A phenylalanine at the end of a helix, flanked by a leucine and a glycine, was the landmark of this site on a DUF3227 domain-containing protein from a Candidatus Bathyarchaeota archaeon. The binder was a nanobody. All structures and binding effects described here were computed, not measured.

Target: MSETDFKSSIMKCIDSGLDVLGDVSKQVVYSYLAQNQLSKEMIPDEPWKFTETLKSLFGRGEEVLEKTIVTELKRTFNITSGGGMLVEILAAVRLRKGSVGQGREIHGLTRKSRGSVGVS

Starting binder: QVQLQESGGGLVQPGGSLRLSCSASGSISDIGLMGWYRQALGKQRELVANIFTAGLAFYIDSVKGRFTISRDNAKNMVYLQMNSLKPEDTAVYFCNALSLTGDPEEPVRRYWGQGTQVTVSS

This is the structural model for those sequences.
Amino acid sequence: MSETDFKSSIMKCIDSGLDVLGDVSKQVVYSYLAQNQLSKEMIPDEPWKFTETLKSLFGRGEEVLEKTIVTELKRTFNITSGGGMLVEILAAVRLRKGSVGQGREIHGLTRKSRGSVGVS
Amino acid sequence: QVQLQESGGGLVQPGGSLRLSCSASGSISDIGLMGWYRQALGKQRELVANIFTAGLAFYIDSVKGRFTISRDNAKNMVYLQMNSLKPEDTAVYFCNALSLTGDPEEPVRRYWGQGTQVTVSS
Repeated sequence: MSETDFKSSIMKCIDSGLDVLGDVSKQVVYSYLAQNQLSKEMIPDEPWKFTETLKSLFGRGEEVLEKTIVTELKRTFNITSGGGMLVEILAAVRLRKGSVGQGREIHGLTRKSRGSVGVS
Repeated sequence: QVQLQESGGGLVQPGGSLRLSCSASGSISDIGLMGWYRQALGKQRELVANIFTAGLAFYIDSVKGRFTISRDNAKNMVYLQMNSLKPEDTAVYFCNALSLTGDPEEPVRRYWGQGTQVTVSS
């Protein structure tokens, strides 16, 4: 998967997670992010800045929006592990970027369920 | 649940002013966005203005400079000060609140008031 395809997939998840706001409000959020030097294409690379900027709009409510985005990311990239923060999930997604042919569910600490092959 | 109650509508001459108020009651924590929508006769409901928790406001172009939205988070109130009113502002105005619930089955819940009529006529 190319870097462009990877970032596009992440942005699709972010956009879908923000759909709960309704289209007009979502576009206002993106405009506000851009005014804070965070254009849409930058978001996958700057998740801390993204979450911090959303908190300046929604306060504690940002946690709910972050969770909707994390849910989309976990579904799209087959992540089942417990981390709930966007920055943690994006880090996990990036580690799987080099494992594109593996397609297996990664359930956090359950590597044994993937059929570890003991040759020795 | 959140209940919204609008007040302040009425009949006013062109160039006049009105102030709409909306009170939110009930389980009102985590209201991330409040706003005003309007629906003129024969038209679809449209956003007029919204205001985020932190006080950032958005307005449609036709009301910029004439309308001001504000909110009082301690009282769970949102206000719309409408100045320089025009006949085209005639509509039923609805208060709206968007609650960020934290419920995985319903992460967002929208609440609407019953509306208040604003009529701008000579």

Residues are numbered sequentially along each chain, without an antibody numbering scheme. Both chains had a Phe58, the target's being the landmark. Each mutant was made from the incumbent, the best design so far, and compared with it.

## Mutant 1: F52R, P107E

Binder Phe52, in CDR2, lay against target Val28, Val29, Leu57 and Phe58, while CDR3's Pro107 touched target Thr68. The prediction for F52R with P107E was a large regression from the incumbent. No reliable pose emerged. Burying arginine's charge among hydrophobic side chains was probably costly, though P107E may have contributed.

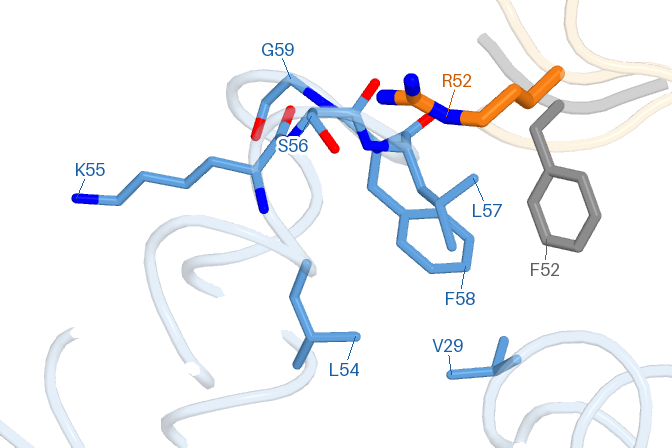
F52R laid onto the earlier pose near target Val29, Leu57 and Phe58, with the old side chain gray, the new one orange and target residues blue. Throughout, dashed lines are the polar contacts of just the one model drawn; some don't hold up in repeat predictions, and the text doesn't count them.

## Mutant 2: F58Y, R110D

Binder Phe58, in CDR2, rested on target Val28, and CDR3's Arg110 hydrogen-bonded to the backbone of target Leu21. Together, F58Y and R110D were expected to leave affinity about intact, and the incumbent stayed. Tyr58 kept the Val28 contact, Asp110 had no lasting partner, and binder Leu100 lost target Leu65. The arginine's bond therefore looked dispensable.

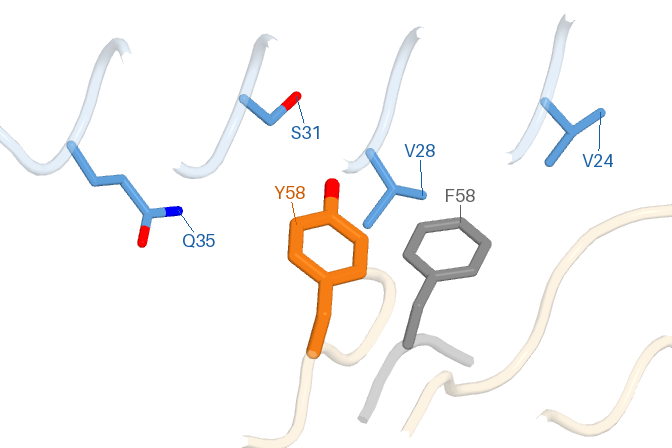
F58Y beside target Val24, Val28 and Ser31.

## Mutant 3: A54S, L98Y

CDR2's Ala54 touched target Leu57 and shared a backbone hydrogen bond with it; CDR3's Leu98 leaned on target Leu21. Here is what A54S and L98Y did in the model: they lowered affinity. Ser54 added a hydrogen bond to the target's Ser56 backbone, and Tyr98 bonded to target Leu21 and Ser25. However, binder Leu100 lost Leu65 and Arg110 lost Leu21. New hydrogen bonds replace bonds to water, so they may have repaid little.

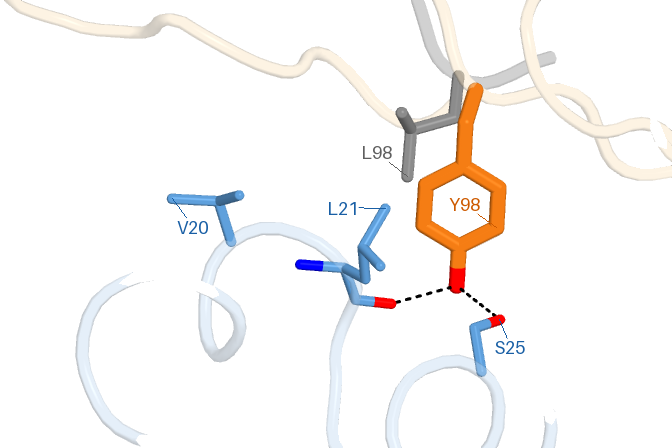
L98Y with target Val20, Leu21 and Ser25.

## Mutant 4: T53N, F58D, R110Q

CDR2's Thr53 bonded backbone to backbone with target Leu57 and touched target Phe58. Binder Phe58 met target Val28, and Arg110 bonded to target Leu21. The triple variant was predicted to engage the target far less strongly than the incumbent did. Its placement was uncertain. Aspartate beside the nonpolar Val28 was a plausible cause, but was not tested alone.

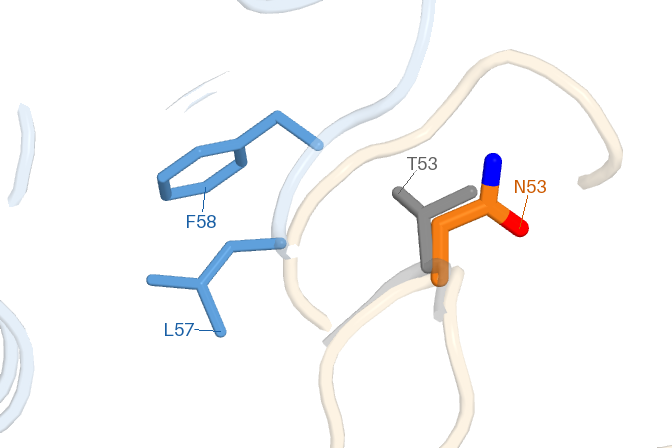
T53N laid onto the earlier pose beside target Leu57 and Phe58.

## Mutant 5: A54I, F58D

Binder Ala54 sat against target Leu57, and binder Phe58 against target Val28. A54I with F58D came out as a large predicted regression. Again the binder found no convincing pose. The recurrence cast suspicion on Asp58, although a branched isoleucine could also have crowded the close backbone approach at position 54.

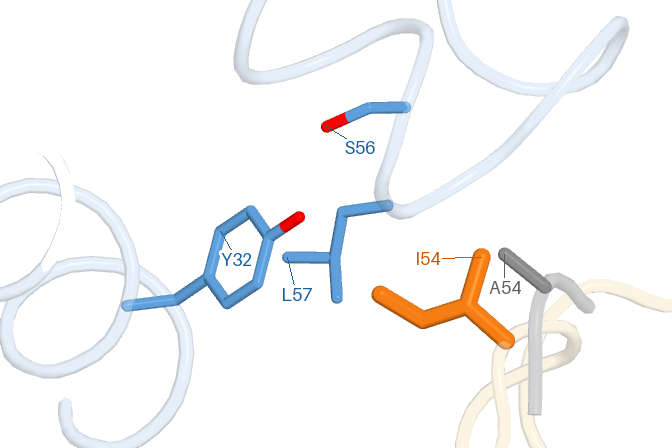
A54I near target Tyr32, Ser56 and Leu57.

## Mutant 6: F52V, F58V, L100N

Binder Phe52 and Phe58 both touched target Val28, with Phe52 also reaching Val29, Leu57 and the landmark. CDR3's Leu100 lay across target Phe58, Gly61, Val64 and Leu65. These changes were expected to lower affinity. The binder adopted a different pose: Val52 met target Leu21, Ser25 and Phe58, Val58 met target Phe58 and Gly61, and Asn100 touched Val28 and bonded to Ser31. Removing so much hydrophobic surface probably undid the original fit.

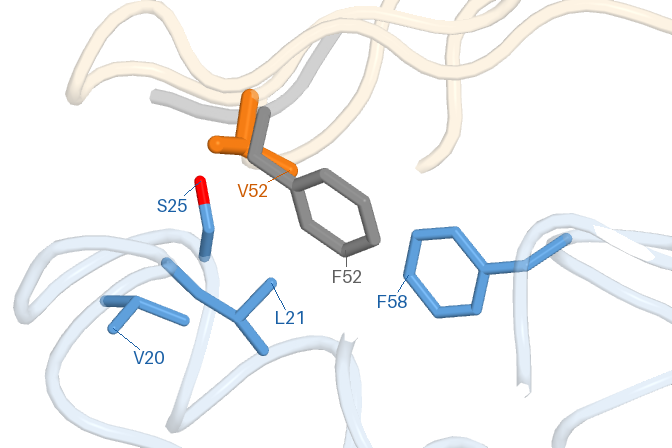
F52V, with the old binder laid onto the new pose, near target Leu21, Ser25 and Phe58.

## Mutant 7: A54G, V108L

Binder Ala54 touched target Leu57, and CDR3's Val108 touched target Val20. In the calculation, A54G and V108L weakened binding. Gly54 kept its backbone bond but gave up the packing against Leu57. Leu108 additionally reached target Val64, while binder Leu100 lost Leu65 and Pro107 lost Thr68. The longer leucine may have nudged its CDR3 neighbours aside.

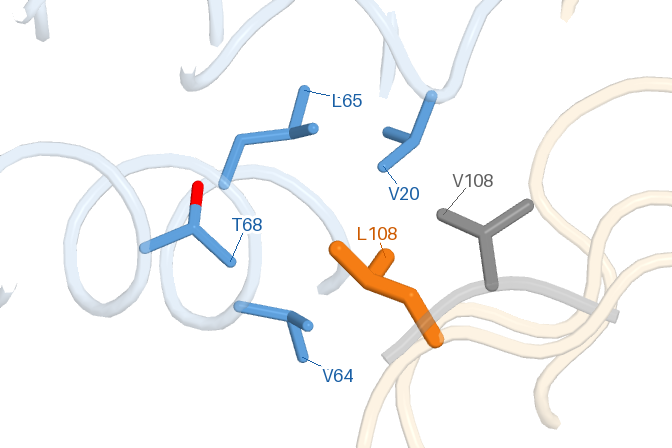
V108L among target Val20, Val64, Leu65 and Thr68.

## Mutant 8: G32S, F52H, F58Y

CDR1's Gly32 grazed target Phe58, binder Phe52 occupied the hydrophobic patch around target Val29 and Leu57, and binder Phe58 covered target Val28. This variant was predicted to bind far less strongly than the incumbent. The model could not place it reliably. Since F58Y had been tolerated earlier, the likelier causes were the polar histidine or the added side chain at position 32.

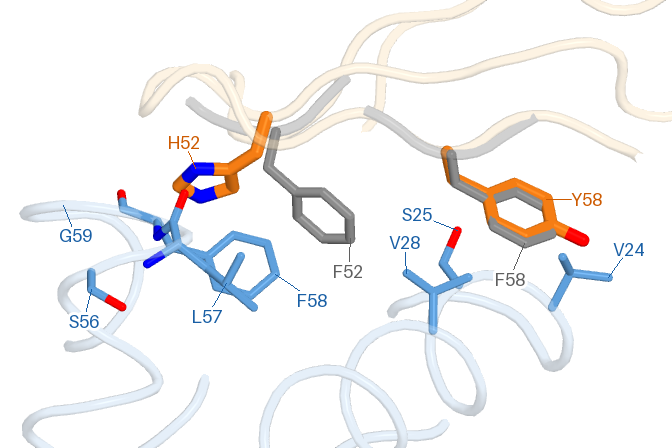
F52H and F58Y laid onto the earlier pose near target Val28, Leu57 and Phe58.

## Mutant 9: L33Q, L98Y

CDR1's Leu33 brushed target Ser25, and binder Leu98 rested on target Leu21. The computed result for L33Q with L98Y was a large step down. No trustworthy pose was available to explain it. Tyr98 had now featured in both this loss and an earlier one, and glutamine may have disturbed a hydrophobic spot beneath the binder's loops.

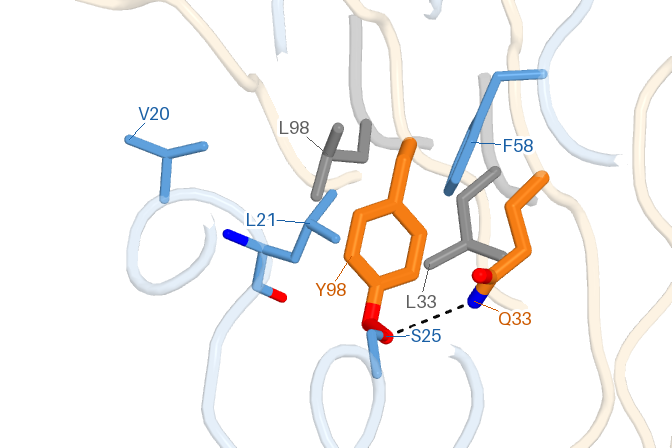
L98Y and L33Q near target Leu21, Ser25 and Phe58.

## Mutant 10: L56V, L100I

CDR2's Leu56 touched target Tyr32 and Leu57, while binder Leu100 spanned target Phe58, Gly61, Val64 and Leu65. L56V and L100I were expected to raise affinity, and this mutant became the incumbent. Val56 kept the same partners, and Ile100 kept all but Leu65, so the contacts did not explain the gain. Both new residues branch at the beta carbon, which may have stiffened the loops while keeping them hydrophobic.

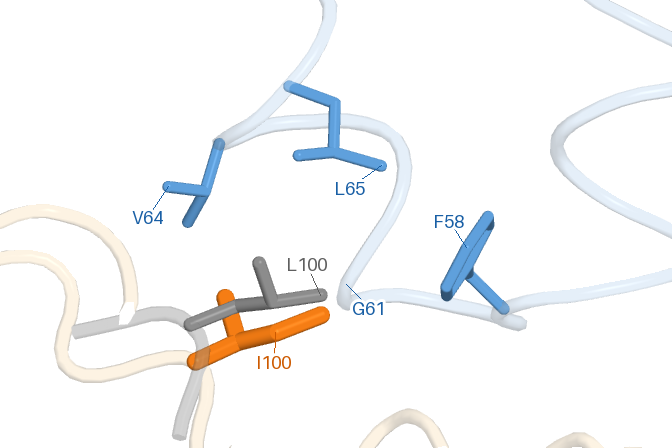
L100I against target Phe58, Gly61, Val64 and Leu65.

## Mutant 11: D30E, T53S, I100Y

CDR1's Asp30 skimmed target Phe58, Arg60 and Gly61. Binder Thr53 bonded to the target's Leu57 backbone and, like Ile100, touched the landmark. Here is the modelled effect of these changes: much lower affinity. Glu30 stayed peripheral, Ser53 traded its contacts for a bond to the target's Phe58 backbone, and Tyr100 retained only Gly61 and Val64. Lost packing around the landmark was a likely cause.

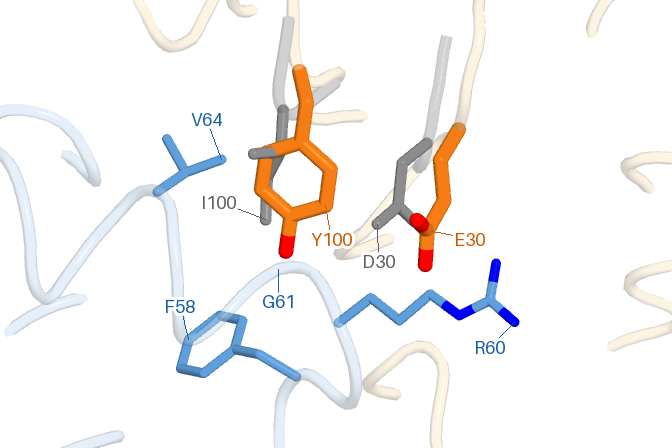
I100Y and D30E near target Phe58, Arg60, Gly61 and Val64.

## Mutant 12: D30E, F58Q

Binder Asp30 lay lightly against target Phe58, Arg60 and Gly61, and binder Phe58 sat on target Val28. The variant was predicted to engage the target much more weakly than the incumbent. Both new residues kept the old partners, leaving no obvious explanation. An amide may have covered Val28 less well than a ring, but D30E could not be excluded.

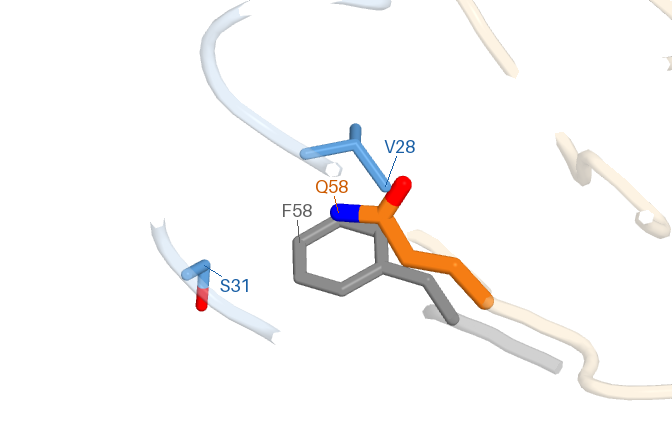
F58Q beside target Val28 and Ser31.

## Mutant 13: G32N, F52Y

Binder Gly32 just reached target Phe58, and Phe52 nestled among target Val28, Val29, Leu57 and Phe58. G32N with F52Y registered as a large predicted regression. Asn32 bonded to the target's Phe58 backbone and binder Ile100 gained Leu65, but Tyr52 lost Val29. Binder Thr53 and Ala54 lost their backbone bonds to Leu57, and Thr53 left the landmark. Either enlargement could have pushed CDR2 away.

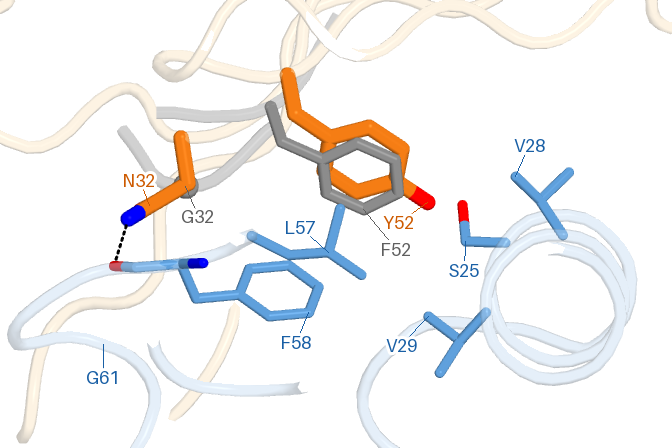
F52Y and G32N near target Val28, Val29, Leu57 and Phe58.

## Mutant 14: L33I, S99V

Binder Leu33 made only glancing contact with target Ser25, and CDR3's Ser99 had no consistent partner. L33I and S99V were expected to raise affinity, and both were carried forward. Ile33 now pressed against target Phe58, although binder Pro107 lost a contact with target Val20. Better enclosure of the landmark may have helped. Val99 stayed off the target but could have steadied CDR3.

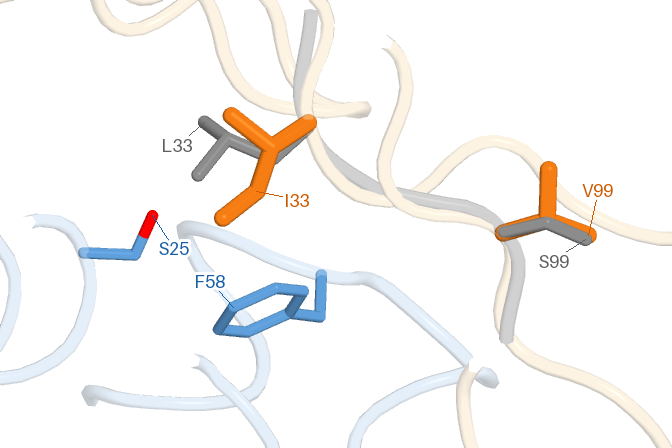
L33I and S99V with target Ser25 and Phe58.

## Mutant 15: I100Y, T101I

Binder Ile100 contacted target Phe58, Gly61 and Val64; its neighbour Thr101 had no stable contact. In the model, I100Y and T101I sharply lowered affinity. Tyr100 again missed the landmark, and Ile101 remained uninvolved. Binder Asp30 gained a salt bridge to target Arg60, and binder Asn50 and Phe52 reached Ser25, but Thr53 and Arg110 lost bonds to Leu57 and Ser25, respectively. The bulky tyrosine probably shifted the interface.

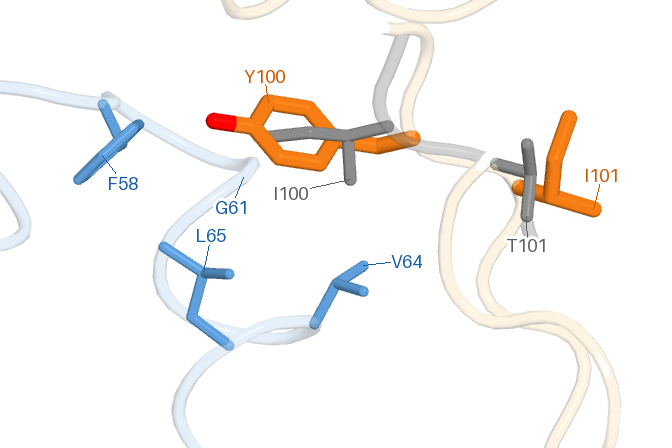
I100Y and T101I near target Phe58, Gly61, Val64 and Leu65.

## Mutant 16: T53V, A54G, G102S

Binder Thr53 and Ala54 both bonded to the target's Leu57 backbone, with Thr53 touching target Phe58 and Ala54 touching Leu57. CDR3's Gly102 had no regular partner. This variant was predicted to engage the target more strongly than the incumbent, and replaced it.

Val53 kept the landmark contact without the backbone bond, Gly54 kept only its bond, Ser102 stayed clear, and binder Pro107 regained target Val20. Valine resembles threonine with a methyl replacing the hydroxyl, which may have suited the neighbouring ring. A54G had also appeared in a loss, so its own contribution remained unclear.

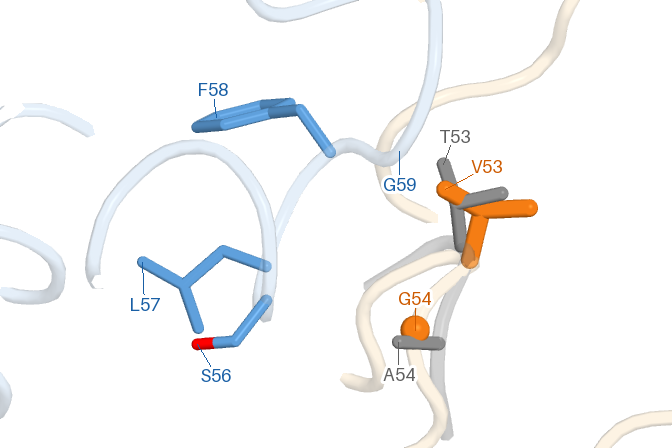
T53V and A54G beside target Ser56, Leu57, Phe58 and Gly59.

## The final design

Mutant 16 was the best overall, with a confidently modelled interface and predicted binding far better than the start's. It carried L33I, T53V, A54G, L56V, S99V, L100I and G102S.

Final binder: QVQLQESGGGLVQPGGSLRLSCSASGSISDIGIMGWYRQALGKQRELVANIFVGGVAFYIDSVKGRFTISRDNAKNMVYLQMNSLKPEDTAVYFCNALVITSDPEEPVRRYWGQGTQVTVSS

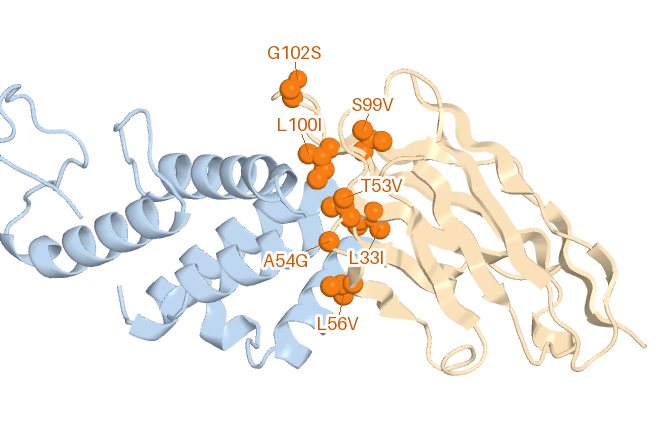
The final complex, with the target pale blue, the binder pale orange and the changed side chains as orange spheres.

The predictions favored a hydrophobic collar around target Phe58, formed by binder Ile33, Phe52, Val53 and Ile100. Position 52 did best as phenylalanine, which also reached target Val28, Val29 and Leu57. Position 54 suited a small residue with its backbone bonded to Leu57, and position 56 a compact aliphatic one against target Tyr32. Binder position 58 appeared to need an aromatic ring over Val28. Binder Leu98, Pro107, Val108 and the framework's Tyr37 and Leu47 extended the nonpolar cover to target Val20, Leu21, Val24 and Thr68.

The predictions disfavored mutants with charged or amide side chains in this core, tyrosine at binder positions 52, 98 or 100, or larger residues at 30 or 32. Because changes always came in groups, these preferences remained inferences. Overall, the modelled target rewarded close hydrophobic fit, and extra hydrogen bonds or a salt bridge did not make up for disturbing it.